# A minibinder against a Kryptosalinivirus DUF5675 protein

The binder covers a surface made mostly of β-strands on a DUF5675 domain-containing protein from Kryptosalinivirus. One side of this surface is largely hydrophobic, and the other carries several basic side chains.

Target sequence: MEQLLLYRTDYLAKGTRGVLFLPSGETVHTIENPWADNEPRVSCIPEGEYVCEPRPYYNGGYDTFHVTGVPNRSLILIHVGNTEKDVRGCIAVGLRKGTLGEYPAVLSSRDAFFDKFYPSVEDLSEFTLEVTSAKKIKPADLEEHISTETRIDI

Starting binder, 91 residues: MVREKLERYLKRLEYYKNNPKKFGMTIAQLAYAITTIDYVETVLNGRADELSKDHIRSVRKTVEYMIKEDPENAKVPKFIVKVLEFLEEIL

Folding the sequences together gives this model.
Amino acid sequence: MEQLLLYRTDYLAKGTRGVLFLPSGETVHTIENPWADNEPRVSCIPEGEYVCEPRPYYNGGYDTFHVTGVPNRSLILIHVGNTEKDVRGCIAVGLRKGTLGEYPAVLSSRDAFFDKFYPSVEDLSEFTLEVTSAKKIKPADLEEHISTETRIDI
Amino acid sequence: MVREKLERYLKRLEYYKNNPKKFGMTIAQLAYAITTIDYVETVLNGRADELSKDHIRSVRKTVEYMIKEDPENAKVPKFIVKVLEFLEEIL
């Protein structure tokens, strides 16, 4: 079974940045919602390991994968988008990091999705996605505090 | 010369990214090298306005934490910090 690794580099107040390591050996940049205690349609998903299965993204008009087995979550997709305002708990991909207004962003998202992400997985019946960081998953209130663990105050 | 310095930094970062086992790099170090390459390329391509000094500082602080937690394996993270500090200075 193929494994993809989403390494979150920044838990920011207006978005969560990462790098997604693909089976092709390529990478794409990611943007997700800020951590908000796993609140549906508001929070990025908890760190952990998940099975991903094919699923149409009807609103976008293309096929993708959904992340299954997330506690109390459904319809967590990997799809096209630029900032946390474009996703509701989902994972958006891009070729570059950027900023749009106050929001951390990924750019060239369609190219990242259709030229790198989807081609690397499109023939799979499933894959495993590991979501991790230098630090443990933190409740949203820990973004305001200093701890003895790897800390993300930003 | 800002451009020449960024080009040398980019070349070194790419050397690390393309040879992670040679340098004993962790996956975390690789992720931050890739992130830093993206920042340097953005500036070299005339798109520095797409970057946030505050976001770059946040990344630098996290890499500094990685150095503190694993000082025995800090060659690549120390270089990343050097590049991020330069980016913060010129932005």

The binder's second helix lies across the strands, from target L5, Y7, V19 and F21 to target R96 and K97. The following loop meets target R96 and T99, and the third helix reaches target L12, R17, P104 and K135.

All structures and binding effects here come from computation, not experiment. Changes refer to binder residues, and each variant is compared with the template, the best design up to that point.

## 1. H55Q

H55Q is predicted to improve binding. In the third helix, glutamine keeps the histidine's packing against target L12 and P104 and its hydrogen bond to target R17. The flexible amide also bonds to target T99, while binder Y39 gains a hydrogen bond to target R17. These added bonds may explain the gain, and the variant becomes the template.

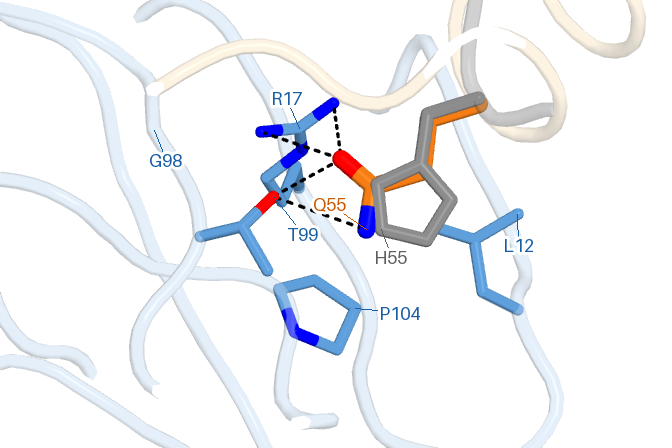
H55Q with target L12, R17, T99 and P104, showing the old side chain in gray, the new one in orange and target residues in blue. The close-ups each come from a single predicted structure, whose polar contacts are dashed; the text counts only contacts that most of the models share.

## 2. L30K/Y65L

With L30K/Y65L, predicted affinity decreases sharply. Lysine in the second helix still touches target F21, but puts a charge beside an aromatic ring. Leucine in the third helix loses the tyrosine's contact with target K135. Either change could be responsible, and new packing between binder Y32 and target Y7 does not compensate.

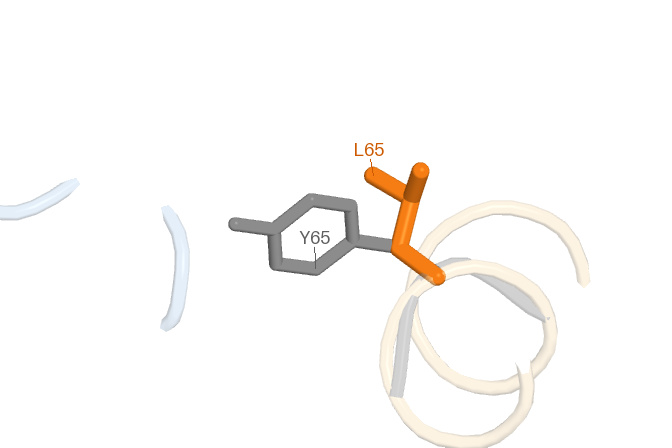
Y65L, with the old binder laid onto the new pose and no target residue close enough to draw.

## 3. T35S

T35S is predicted to impair binding. Threonine in the second helix rests against target K97, whereas serine only grazes target T9, V19, H29 and K97. The missing methyl group probably leaves this spot underfilled.

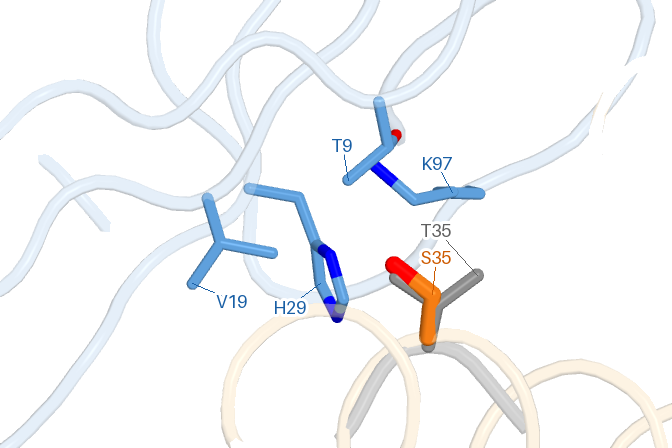
T35S with target T9, V19, H29 and K97.

## 4. R47F

R47F is predicted to destabilize the complex strongly. The loop arginine lies against target R96 despite their like charges. Phenylalanine removes that repulsion but makes no lasting contact with the target. The arginine's packing, or its part in shaping the loop, may outweigh the cost of its charge.

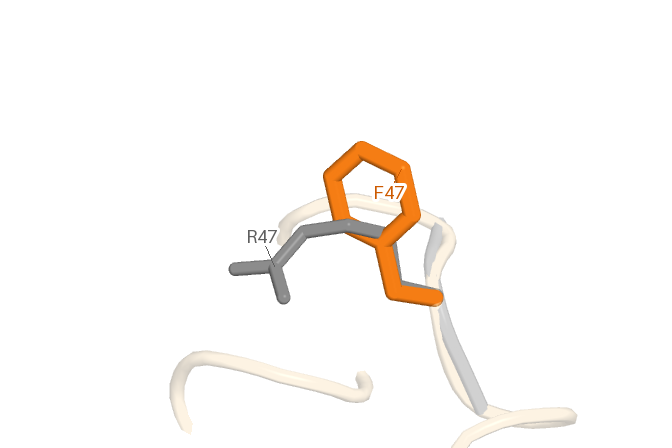
R47F, with the old binder laid onto the new pose and no target residue near enough to show.

## 5. A28V

Predicted affinity falls steeply with A28V. Both side chains touch target Y7 from the second helix, so the contacts alone do not explain the loss. Valine's branched side chain may be too bulky here, and it also suits a helix less well than alanine.

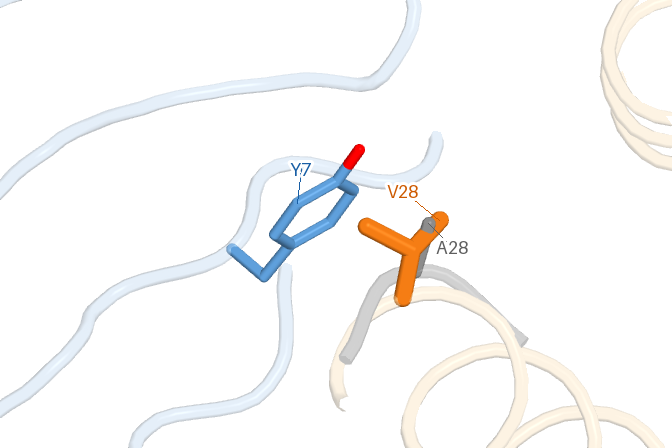
A28V beside target Y7.

## 6. D38E

D38E lowers predicted affinity. Glutamate in the second helix keeps the hydrogen bond to the backbone of target K97 and lies against target R96 and K97, but no longer against H29. Binder Q55 also loses its contacts with target T99 and P104. The longer side chain may nudge the binder out of position.

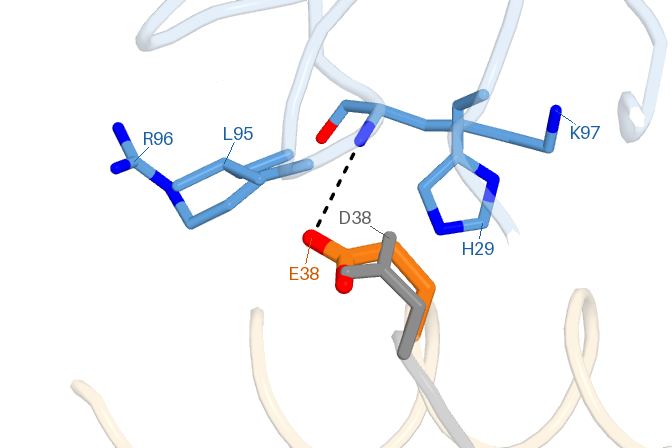
D38E with target H29, L95, R96 and K97.

## 7. T35W

T35W is predicted to impair binding severely, and the binder can no longer be placed reliably on the target. An indole ring is probably far too large for the space threonine fills beside target K97.

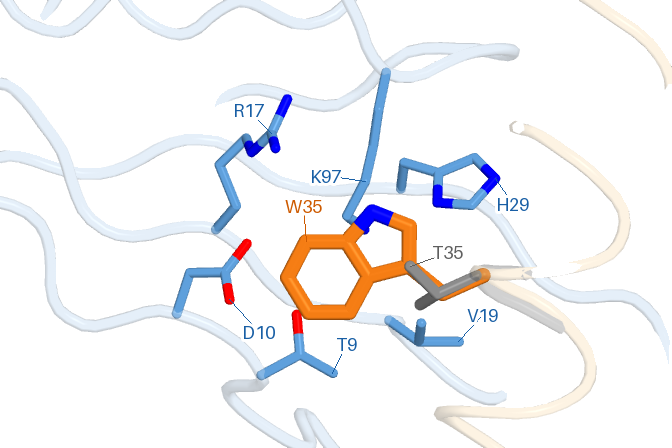
T35W laid onto the earlier design's pose, with target T9, R17, V19, H29 and K97.

## 8. D38S

D38S is predicted to stabilize the complex. Serine gives up the aspartate's packing against target H29 and R96 but keeps the hydrogen bond to the backbone of target K97. Binder T35 gains a hydrogen bond to target K97, while binder Q55 loses its bond to target T99.

A backbone hydrogen bond needs no charge, and a small hydroxyl side chain may let the helix settle more comfortably than either acid does. The template now carries D38S/H55Q.

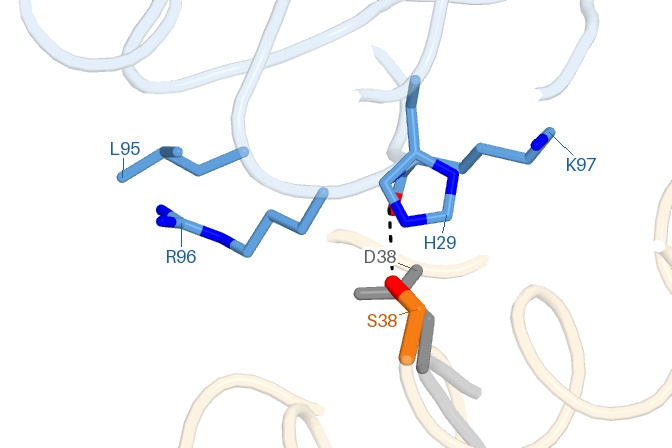
D38S with target H29, L95, R96 and K97.

## 9. A28I/E69K

A28I/E69K brings a large decrease in predicted affinity and leaves the binding pose uncertain. Isoleucine adds bulk where alanine meets target Y7, echoing A28V. Binder E69, in the third helix, has no stable target contact in the template, but its charge reversal may also contribute.

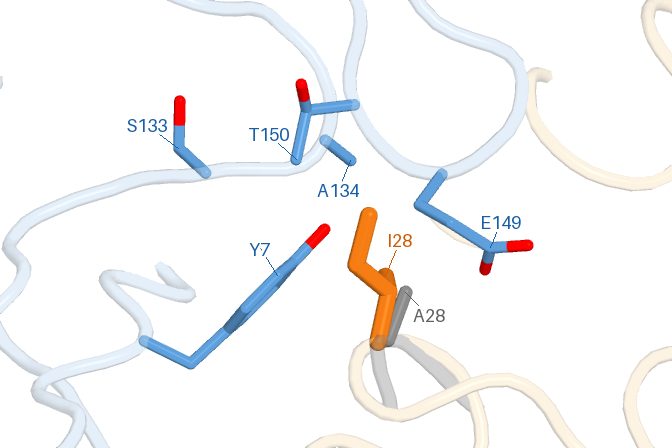
A28I laid onto the earlier design's pose, with target Y7, A134 and E149.

## 10. A28P/R47H

A28P/R47H is predicted to destabilize the complex markedly. Proline still touches target Y7 but may distort the helix, and histidine loses the arginine's contact with target R96. Binder T35 loses its hydrogen bond to target K97, although binder Y39 now touches that lysine and binder Q55 regains its bond to target T99. The effects of the two changes cannot be separated.

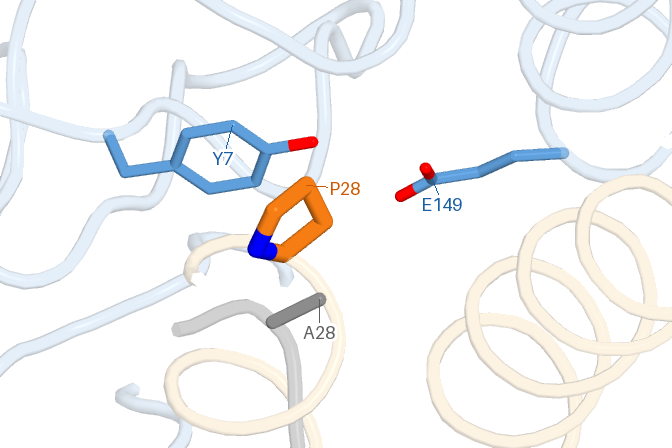
A28P with target Y7 and E149.

## 11. A31W

Predicted affinity drops sharply with A31W, and no dependable pose emerges. The alanine sits on the second helix, nestled among target Y7, V19 and F21. Tryptophan is hydrophobic like this patch, but probably cannot fit without lifting the helix away.

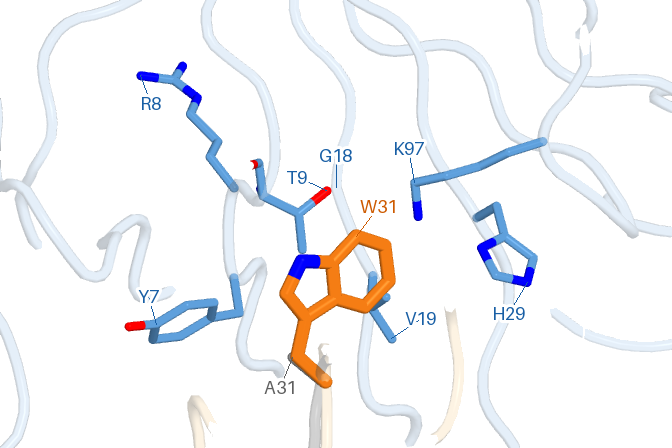
A31W laid onto the earlier design's pose, with target Y7, T9, V19 and H29.

## 12. S52D/Q55H

With S52D/Q55H, predicted affinity increases. Aspartate in the loop only brushes target T99, as serine does. The restored histidine lies against target L12 and P104 but lacks the glutamine's hydrogen bond to target R17.

The contacts do not explain the gain. The added negative charge may suit this basic region, but neither change is tested alone on this template. Both are kept, so the template is the starting binder plus D38S/S52D.

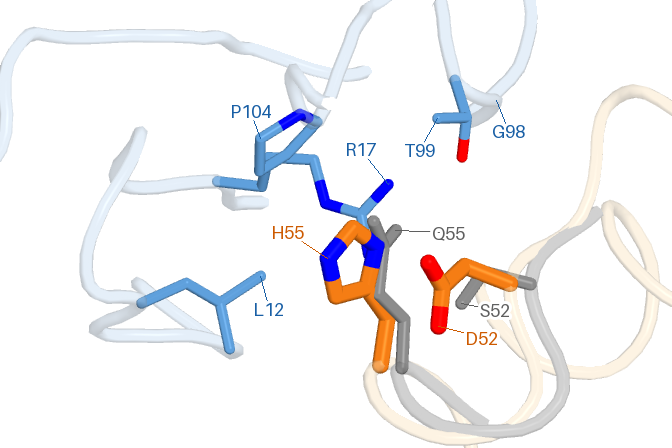
S52D/Q55H with target L12, R17, T99 and P104.

## 13. T26D/T35F

T26D/T35F is predicted to impair binding greatly, with no trustworthy placement of the binder. T26, in the loop before the second helix, has no lasting target contact in the template. Phenylalanine lacks the hydroxyl with which binder T35 bonds to target K97, and it may crowd the site as tryptophan seems to. A contribution from T26D remains possible.

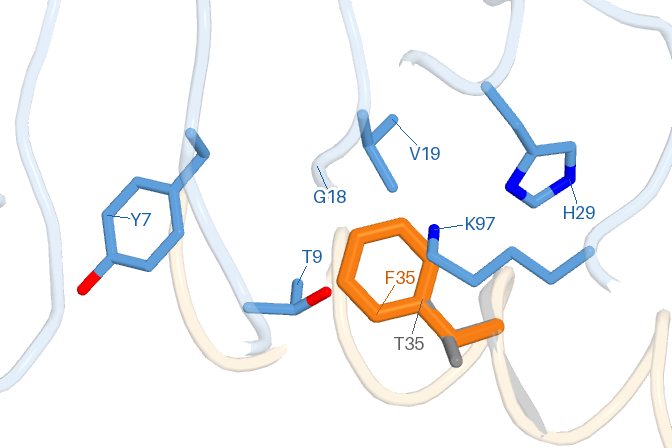
T35F laid onto the earlier design's pose, with target Y7, T9, V19, H29 and K97.

## 14. T26W/L30I

A steep decrease in predicted affinity follows T26W/L30I, and the pose is unresolved. Tryptophan adds a large ring just before the second helix, while isoleucine reshapes the side chain that meets target F21. Either could disturb the fit at this end of the helix.

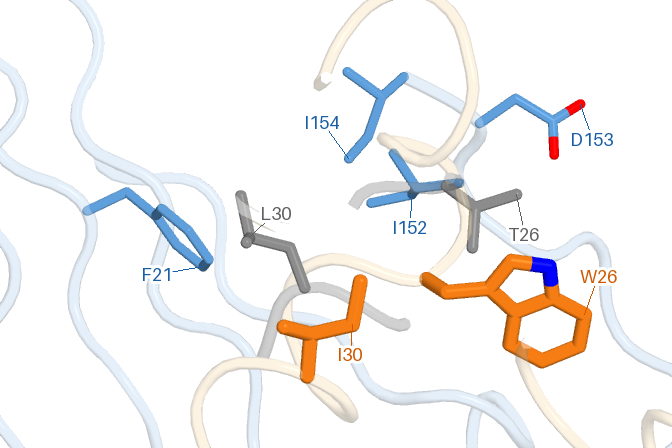
T26W/L30I laid onto the earlier design's pose, with target F21, I152, D153 and I154.

## 15. H55D

H55D is predicted to destabilize the complex. Aspartate forms a salt bridge with target R17 and a hydrogen bond to target T99, but loses the packing against target L12 and P104. Histidine and glutamine both provide that packing, which appears to be worth more than the new polar contacts.

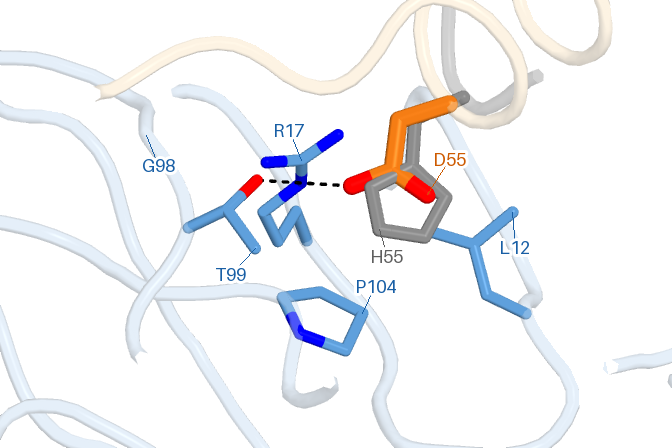
H55D with target L12, R17, T99 and P104.

## 16. L51Q

L51Q decreases predicted affinity substantially. The loop leucine only skims target K97 and T99, yet with glutamine the binder shifts and the new side chain grazes target E102 instead. Binder E50 loses its salt bridge with target R96 and its backbone pairing with target T99, and binder T35 loses its bond to target K97. A new hydrogen bond from binder D52 to target T99 does not make up for this. Leucine may hold the loop in the shape its neighbors need.

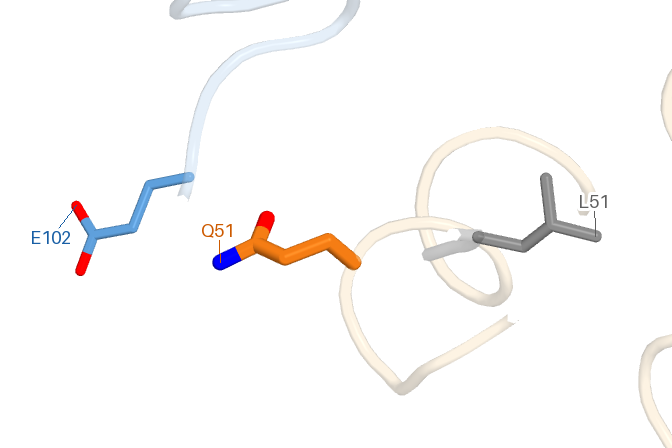
L51Q, with the old binder laid onto the new pose, near target E102.

## 17. A31Q/E69N

A31Q/E69N is predicted to impair binding severely and yields no credible pose. Glutamine brings a longer, polar side chain to the alanine's site among target Y7, V19 and F21. Given A31W, it is the likelier cause, though E69N is not tested separately.

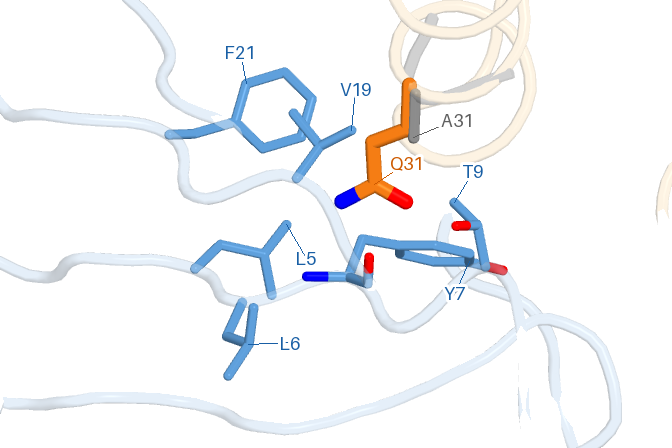
A31Q laid onto the earlier design's pose, with target L5, Y7, V19 and F21.

## The final design

The best design is variant 12, which differs from the start by D38S/S52D. Its predicted binding is much better than the starting binder's, and its interface is modelled with confidence.

Final sequence: MVREKLERYLKRLEYYKNNPKKFGMTIAQLAYAITTISYVETVLNGRADELDKDHIRSVRKTVEYMIKEDPENAKVPKFIVKVLEFLEEIL

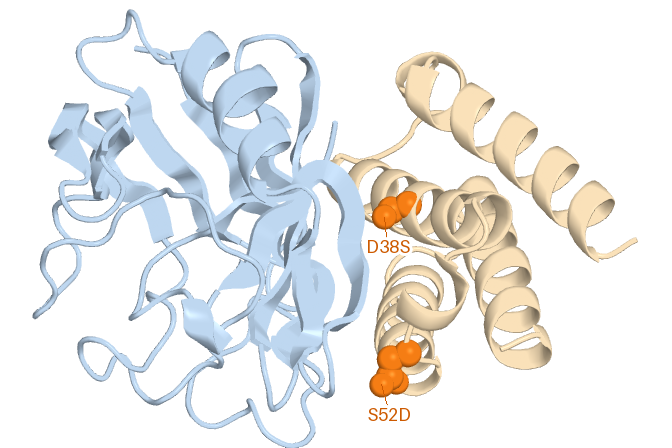
The final complex, with the target pale blue, the binder pale orange and the side chains that differ from the start as orange spheres.

## What this target wants from a binder

The predictions favor a helix lying close against target L5, Y7, V19 and F21. Binder I27, L30 and I34 supply hydrophobic packing, with alanines at 28 and 31 and a hydrogen bond from Y32 to the backbone of target T9. Near target K97, they favor compact hydroxyl side chains: threonine at binder position 35 and serine at 38.

In the loop, the favored arrangement has binder E50 pairing with target R96 and T99, alongside R47 and L51, and it accommodates aspartate at 52. Binder position 55 does best with histidine or glutamine against target L12 and P104. Binder Y39 bonds to target R17, while Y65 and M66 cover the edge around target A134, K135 and S147.

The predictions argue against added bulk at binder positions 28, 31 and 35, shrinking T35, lengthening the acid at 38, and trading the packing at 55 for a salt bridge. They also discourage replacing R47 or L51 simply because their direct contacts look unfavorable or slight.